Substitutions in a Minibinder Designed Against RsmD

The target was the 16S rRNA (guanine(966)-N(2))-methyltransferase RsmD from Eubacteriales.

Target sequence: MRVISGSARNRKLKVPAGQLVRPTSDRVKEALFNIISTRVEGSYILDLFAGSGSIGIEALSRGADKAVFIESNHRHASIIEENLKTCGFDLDVRLIRTKVSDGLRILYAEGVAFDLIFLDPPYMKDSVVATLADISRYHLLKENGLVIVESSKRDSMPQIVEDLQLLRVEKYGDTTLSFYGKLKYRSDY

Starting binder sequence: MMTKEEIKEQAEKKAKELEFLLKIAEELLKKAPGDEEAKYAIRRAKSLLRDVEEKKARGRPIIKEYLQDIEAAYERLGEVIEELERKEEEKKKQ

In silico complex, binder last:
């Protein structure tokens, strides 16, 4: 696993061992960032995926202004910290060591919102619905922001959760990327 | 099509306007401390104002989407101020 582009290009990222976390493939990460390329510079990023922090770190390397990581697993959080240090991202980052639901509440209490939110629910479809609902209820997504959900091709994704609407689906082998945005007054904007 | 400098200038101007509304909203909230929508709008405005100051201090670019965030927060605080003023008027009638 490596940083593909930007200021930390080619830096190698430590990845967690074991079955609990699967790193996003370099192919999927490259495809994702090709789709969102114009949205990254100056953006605020929320990475709800853990493991290596690969997605949030790639965004920082490509010019994102800030990234927040939520990770409750102690070993995974330590790996994220190591990778951030290896890439030189000390000042523009925050690691919240809680489960996702608690971390989202903390952010709500602070009044922050994000341009891009990354979500990989490793084991449960109901976690996607609950997390999207919290993102909506806590106003964590900016008006023109995107939530990107990485899932198995076997998982079904909701069409609408609260004010978030499924806008785009991309498939890459066994991996699906689902893109959510806020409901618009008229869909032909 | 705004340039980067035009976006920066507009964002700084709008941030000053937002700060003015924020002060009004904070004073009104003291009289209606249970209004959760007003509390959130105030926290959001404060977060945006802190971010503007940080971007200035660090020489960070302000993108068009961030200007839109400031504008939206300004509009929301205006609505919140009107709502808080209505609640104060209702309390005076009782």
């Amino acid at each position: 696993m490596r940083v593909i582009s930007g200021s930390a290009r080619n830096r190698k990222l430590k990845v967690p061992a074991g079955q609990l976390v699967r790193p996003t493939s370099d192919r999927v990460k490259e495809a994702l960032f090709n789709i969102i390329s114009t949205r990254v510079e100056g953006s605020y990023i929320l990475d709800l995926f853990a493991g290596s922090g690969s997605i949030g770190i790639e965004a920082l390397s490509r010019g994102a202004d800030k990234a927040v990581f939520i990770e409750s697993n102690h070993r995974h959080a330590s790996i994220i910290e190591e990778n951030l240090k290896t890439c030189g991202f000390d000042l523009d980052v925050r690691l919240i060591r809680t489960k996702v639901s608690d971390g989202l509440r903390i952010l709500y209490a602070e009044g922050v919102a994000f341009d891009l939110i990354f979500l990989d629910p490793p084991y449960m479809k109901d976690s996607v619905v609950a997390t999207l609902a919290d993102i909506s209820r806590y106003h964590l997504l900016k008006e023109n922001g995107l939530v990107i959900v990485e899932s198995s091709k076997r998982d079904s994704m909701p069409q609408i959760v609260e004010d978030l609407q499924l806008l785009r689906v991309e498939k890459y082998g066994d991996t699906t990327l689902s893109f959510y945005g806020k409901l618009k007054y008229r869909s032909d904007y | 099509m705004m340039t980067k400098e035009e976006i920066k200038e507009q964002a700084e101007k709008k941030a000053k306007e937002l700060e003015f509304l924020l002060k009004i909203a904070e004073e009104l909230l003291k009289k209606a401390p249970g209004d959760e929508e007003a509390k959130y709008a105030i926290r959001r405005a404060k977060s945006l104002l802190r971010d503007v100051e940080e971007k200035k201090a660090r020489g960070r670019p302000i993108i068009k989407e961030y200007l839109q965030d400031i504008e939206a927060a300004y509009e929301r605080l205006g609505e919140v101020i009107e709502e808080l003023e209505r609640k104060e008027e209702e309390k005076k009638k009782q």

All structures and binding changes described here came from a computer model, not from laboratory measurement.

The first mutant changed the binder's Tyr40 to Phe and Tyr66 to Trp. Tyr40, in the second helix, lay against the target's Tyr108 and His139, while Tyr66, in the third, only grazed the target's Tyr44 and Lys142. Predicted affinity decreased. Phe40 kept the same packing and Trp66 made almost no contact. The binder's Arg44 gained hydrogen bonds to the target backbone, but its Asp51 lost a salt bridge and its Ile63 lost packing. Either the missing hydroxyl or the bulkier ring could have been responsible, and neither substitution was kept.

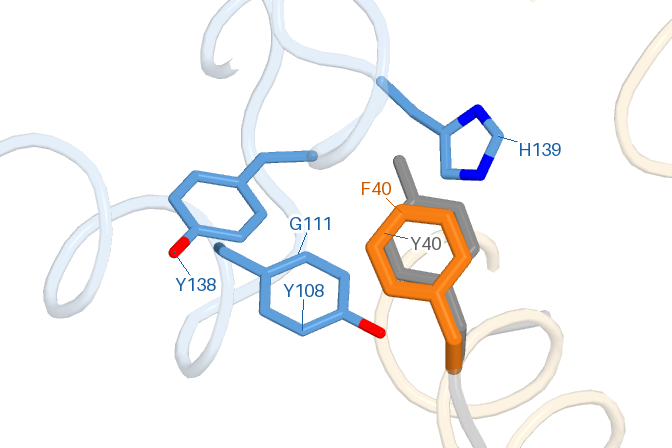
Tyr40 to Phe near the target's Tyr108 and His139, with the old side chain in gray, the new one in orange and target residues in blue. These views use one predicted model apiece and draw its polar contacts as dashes; the description keeps to bonds found in a majority of the models.

Next, the binder's Ser47 was changed to Leu. This second-helix serine made only glancing contact with the target's Glu110, Gly111 and Val112. The mutant was far less likely to bind, by the model, and was discarded. No reliable bound arrangement emerged, so there were no new contacts to examine. Probably the helix passes too close to the target here to admit a larger, branched side chain.

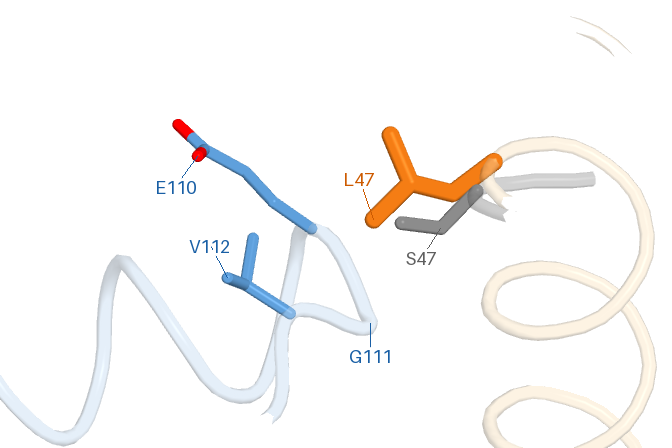
Ser47 to Leu, with the target's Glu110, Gly111 and Val112.

The binder's Glu65, a third-helix residue with no consistent target contact, was then changed to Arg. Predicted affinity increased, and this mutant became the parent sequence, the basis for subsequent substitutions and comparisons. Arg65 formed a salt bridge with the target's Asp115 and a hydrogen bond to the backbone of its Glu41, while the binder's Ser47 settled against the target's Gly111. The gain may have come both from these contacts and from removing a negative charge near acidic target residues.

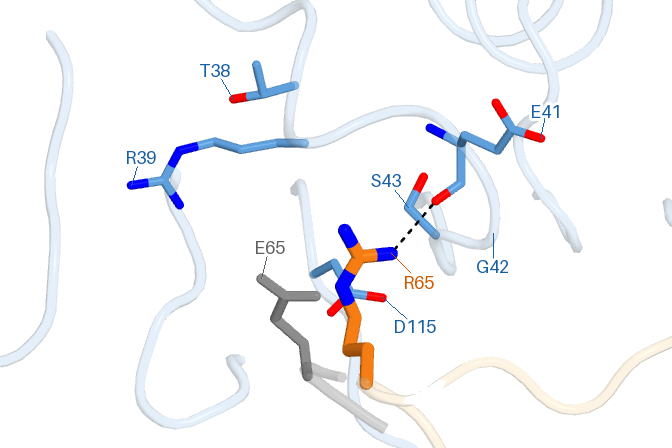
Glu65 to Arg, with target residues including Glu41 and Asp115.

In the loop between the binder's second and third helices, Ile63 rested on the target's Gly42. Changing Ile63 to Lys left predicted affinity about the same, and the parent sequence was retained. Lys63 traded that packing for a salt bridge with the target's Glu41, and the binder's Arg65 made additional contacts nearby. Exposed charges are already well solvated by water, so the new pair may only have compensated for the lost packing.

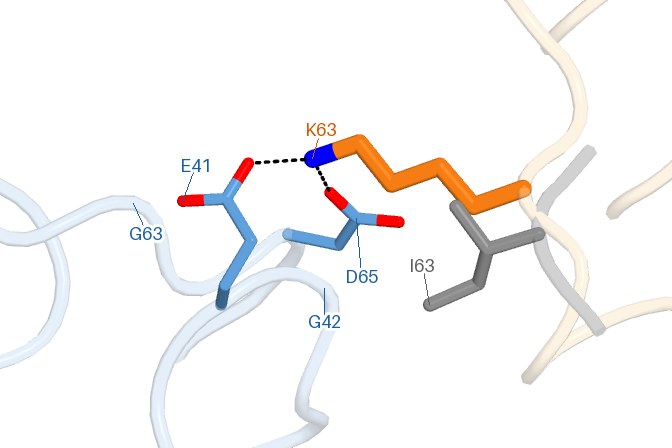
Ile63 to Lys, with target residues including Glu41 and Gly42.

Another mutant changed the same residue over the target's Gly42, Ile63, to Phe. The model rated it more likely to bind, and it became the parent sequence. The ring spread across the target's Glu41, Gly42 and Asp65. The binder's Arg65 also reached the target's Arg39 and Ser43, and its Tyr66 packed on the target's Tyr44. Glycine leaves the backbone exposed, and a flat ring probably covered that surface better than isoleucine had.

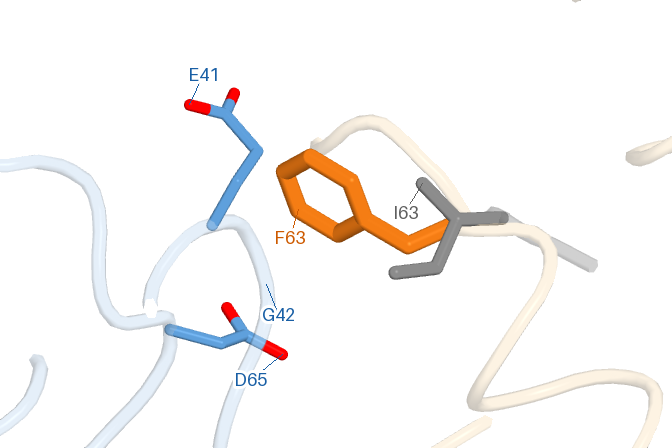
Ile63 to Phe, with the target's Glu41, Gly42 and Asp65.

The binder's Arg60 to Gln and Asp69 to Asn were tested together. Arg60, in the loop, formed salt bridges with the target's Asp65 and Asp92, and Asp69, in the third helix, formed one with the target's Lys142. Predicted affinity decreased sharply, and the mutant was dropped. Gln60 managed a hydrogen bond to Asp92 and Asn69 still touched Lys142, but the salt bridges were gone, as was packing by the binder's Ser47 and Tyr66. Neutral amides apparently could not replace the charges, although the loss could not be divided between the two positions.

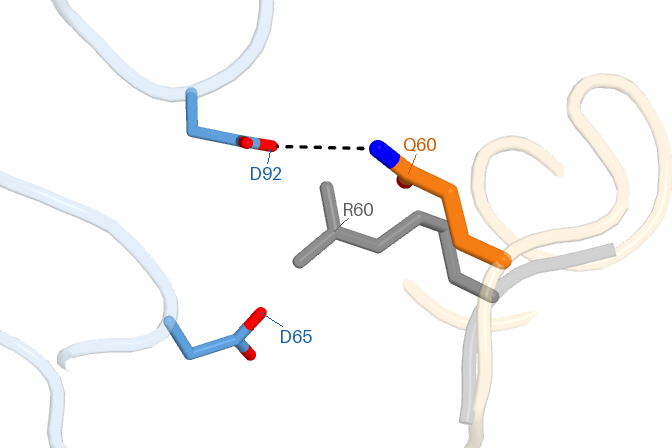
Arg60 to Gln, with the target's Asp65 and Asp92.

The binder's Arg65 was next changed to Lys. In the parent sequence, the arginine hydrogen-bonded to the backbone of the target's Arg39 and Glu41, lay against Gly42 and Ser43, and paired with Asp115. Predicted affinity hardly changed, and arginine stayed. Lys65 packed on Gly42, Ser43 and Asp115 without the hydrogen bonds or salt bridge, and the binder's Arg58 lost its salt bridge too. Arginine's particular polar contacts therefore seemed dispensable.

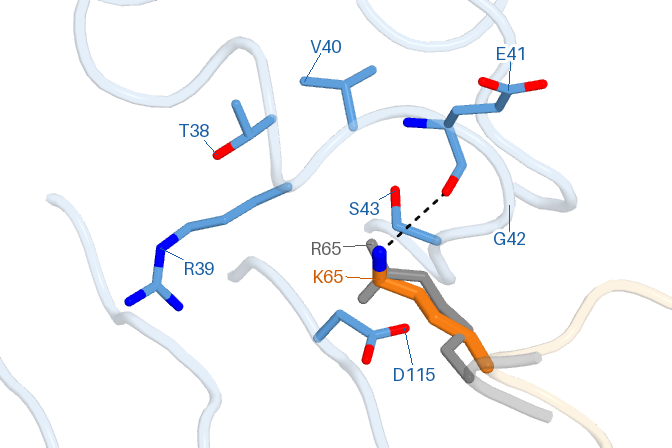
Arg65 to Lys, with target residues including Gly42, Ser43 and Asp115.

A double mutant changed the binder's Arg58 to Gln and Arg65 to Asn. Arg58, late in the second helix, touched the target's Leu91 and paired with its Asp92, while Arg65 held the contacts just described. By the model, this mutant was about as likely to bind as the parent sequence, and it was not adopted. Gln58 still touched Leu91, and Asn65 packed on the target's Gly42 and hydrogen-bonded to its backbone. Neither positive charge appeared essential, suggesting that the earlier gain at position 65 owed much to removing glutamate.

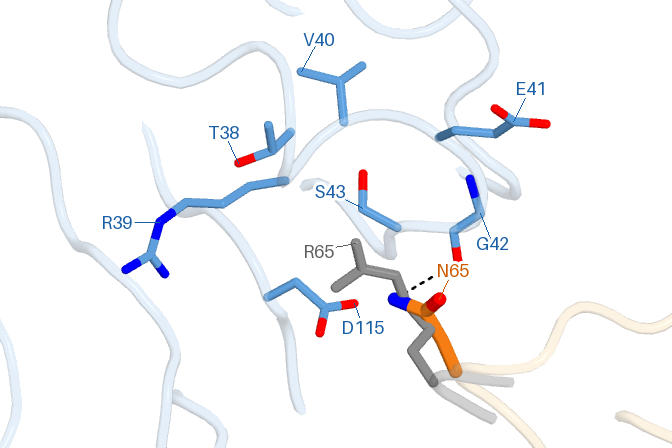
Arg65 to Asn, with target residues including Gly42 and Asp115.

The binder's Tyr40 was then changed to Leu. By this stage the tyrosine hydrogen-bonded to the backbone of the target's His139, besides packing on that residue and Tyr108. Predicted affinity decreased, so tyrosine was retained. Leu40 touched only His139, and the binder's distant Arg58 lost its salt bridge. Leucine is shorter and has no hydroxyl, which probably left it unable to span both target rings or bond to the backbone.

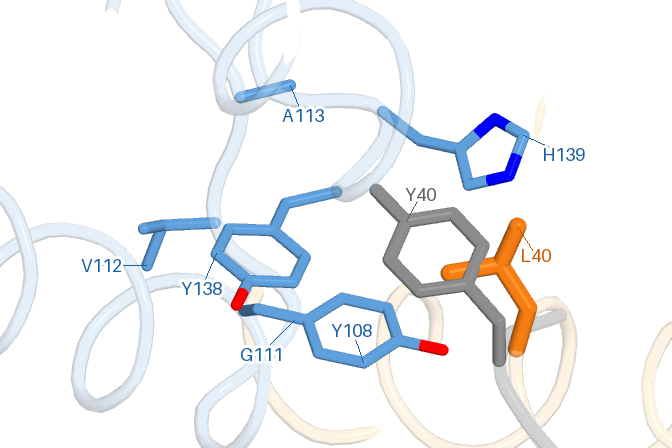
Tyr40 to Leu, with target residues including Tyr108 and His139.

The following mutant changed the binder's Asp69, which packed against and paired with the target's Lys142, to Trp. It was much less likely to bind, by the model, and was set aside. Trp69 touched the target's Tyr44, Asp115 and Lys142, and the binder's Tyr66 gained a hydrogen bond to Tyr44, but the salt bridge disappeared. Broader contact evidently did not make up for the lost charge pair, and the large ring may also have crowded this polar patch.

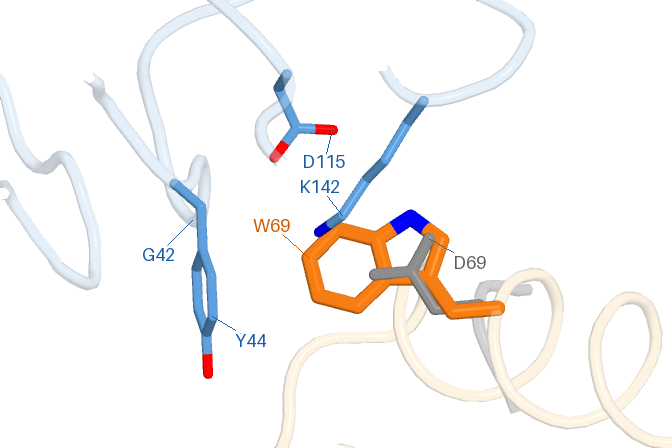
Asp69 to Trp, with the target's Gly42, Tyr44, Asp115 and Lys142.

The binder's Glu37, a second-helix residue with no lasting target contact, was changed to Arg. Predicted affinity was essentially unchanged, and the substitution was not kept. Arg37 found no steady partner either, so this position was probably too peripheral for its charge to matter.

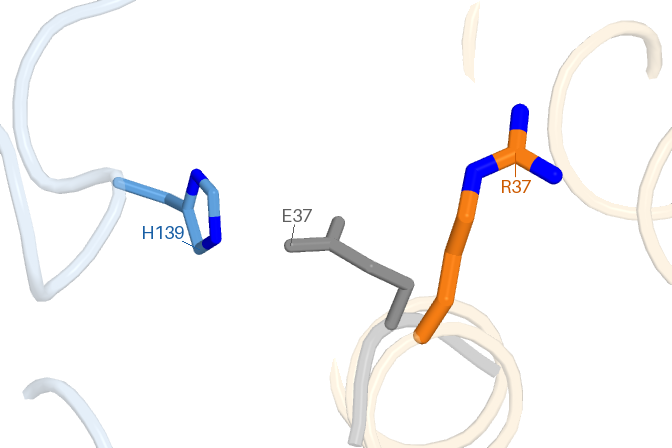
Glu37 to Arg, with the target's His139.

The binder's Lys55 to Glu and Arg60 to Glu were then combined. Lys55, in the second helix, paired with the target's Asp65, and Arg60 paired with both Asp65 and Asp92. A large decrease in predicted affinity followed, and the parent sequence stood. Glu55 only brushed the target's Lys66, Glu60 had no steady contact, and the binder's Asp51, Arg58 and Phe63 each lost interactions. Repulsion from the target's aspartates was the likely cause, though the share of each substitution was unknown.

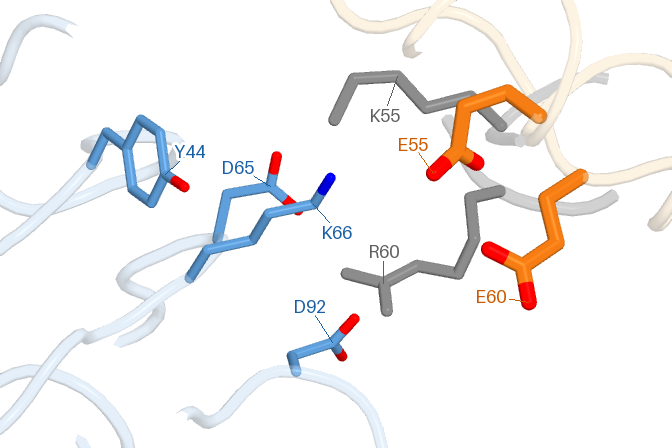
Lys55 to Glu and Arg60 to Glu, with the target's Tyr44, Asp65, Lys66 and Asp92.

The binder's Phe63, lying across the target's Glu41, Gly42 and Asp65, was next changed to Tyr. The model found little difference in the likelihood of binding, and phenylalanine remained. Tyr63 covered the same residues and added no hydrogen bond, which suggested that the ring was the useful feature.

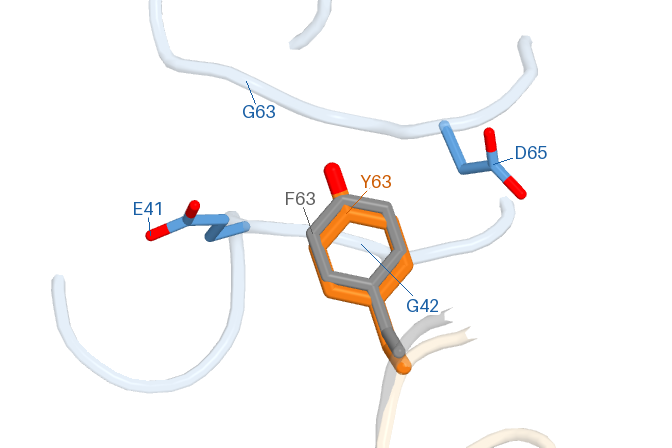
Phe63 to Tyr, with target residues including Glu41, Gly42 and Asp65.

Another substitution took the binder's Arg65, which contacted the target's Arg39, Glu41, Gly42, Ser43 and Asp115, to Pro. Predicted affinity decreased, and the mutant was not pursued. Pro65 scarcely reached Glu41 and Gly42. Lysine and asparagine had both preserved packing on Gly42, so losing it may have mattered, and proline's rigid backbone may also have disturbed the third helix.

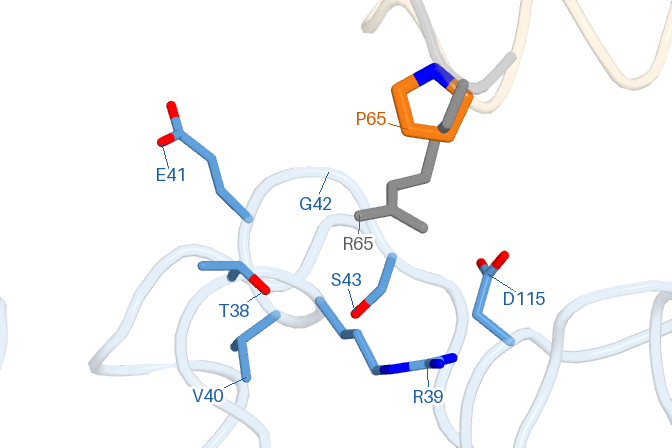
Arg65 to Pro, with target residues including Glu41, Gly42 and Asp115.

The binder's Arg60 to Lys was then paired with Tyr66 to Phe. Arg60 bridged the target's Asp65 and Asp92, and Tyr66 packed on the target's Tyr44. This mutant was more likely to bind, by the model, and became the parent sequence. Lys60 kept the salt bridges and added a hydrogen bond to the backbone of Asp65, while Phe66 kept the ring packing. The binder's Arg43 lost packing on the target's Tyr108. Lysine may have fitted the acidic site more closely, but neither substitution was tested alone.

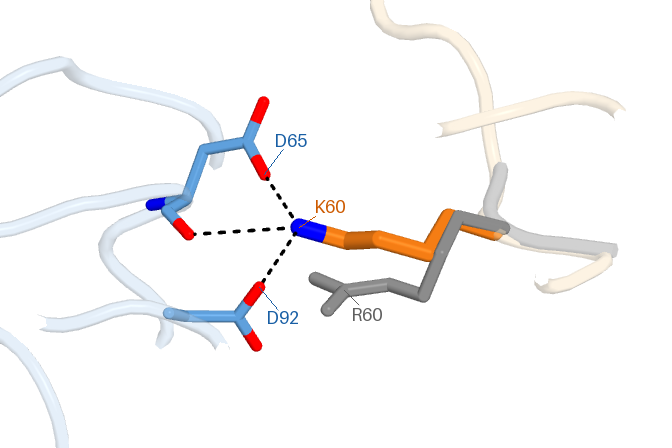
Arg60 to Lys, with the target's Asp65 and Asp92.

A further mutant changed the binder's Asp51 to Pro and Arg58 to Glu. Asp51, within the second helix, packed on and hydrogen-bonded to the target's Tyr44 and paired with its Lys66, while Arg58 contacted the target's Leu91 and Asp92. Predicted affinity decreased, and neither substitution was kept. Pro51 only skimmed Tyr44, Glu58 had no steady contact, and the binder's Lys60 lost its hold on the target's Asp65. Proline may have distorted the helix, glutamate may have been repelled by Asp92, or both.

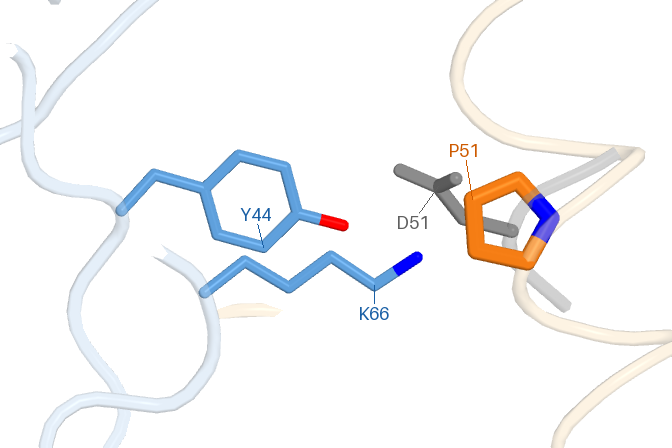
Asp51 to Pro, with the target's Tyr44 and Lys66.

The best design overall carried Arg60 to Lys, Ile63 to Phe, Glu65 to Arg and Tyr66 to Phe. Its predicted affinity was far higher than that of the starting binder, and its interface was modelled with confidence.

Final binder sequence: MMTKEEIKEQAEKKAKELEFLLKIAEELLKKAPGDEEAKYAIRRAKSLLRDVEEKKARGKPIFKRFLQDIEAAYERLGEVIEELERKEEEKKKQ

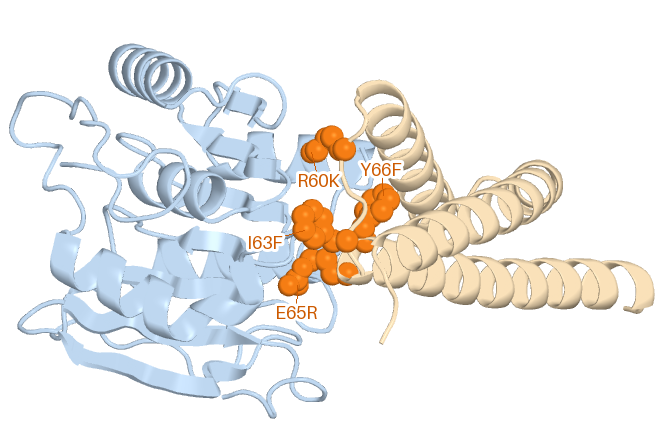
The final complex, with the target in pale blue, the binder in pale orange and side chains that differ from the start as orange spheres.

For this target, the predictions favored charges matched to each patch: positive residues at binder positions 55 and 60 facing the target's Asp65 and Asp92, and aspartates at 51 and 69 facing its Lys66 and Lys142. Of these, only position 69 was tested alone. They also favored aromatic rings, with Tyr at binder position 40 against the target's Tyr108 and His139, Phe or Tyr at 63 over its Gly42, and Phe or Tyr at 66 against its Tyr44. Binder position 47 appeared to need a small side chain beside the target's Gly111, in a stretch of backbone also held by the binder's untested Arg43, Arg44 and Arg50. Position 65 accepted Arg, Lys or, alongside Gln58, Asn. The binders to avoid, by the model, were those with bulk at 47 or 69, leucine at 40, acids at 55, 58, 60 or 65, or proline in the contacting helices.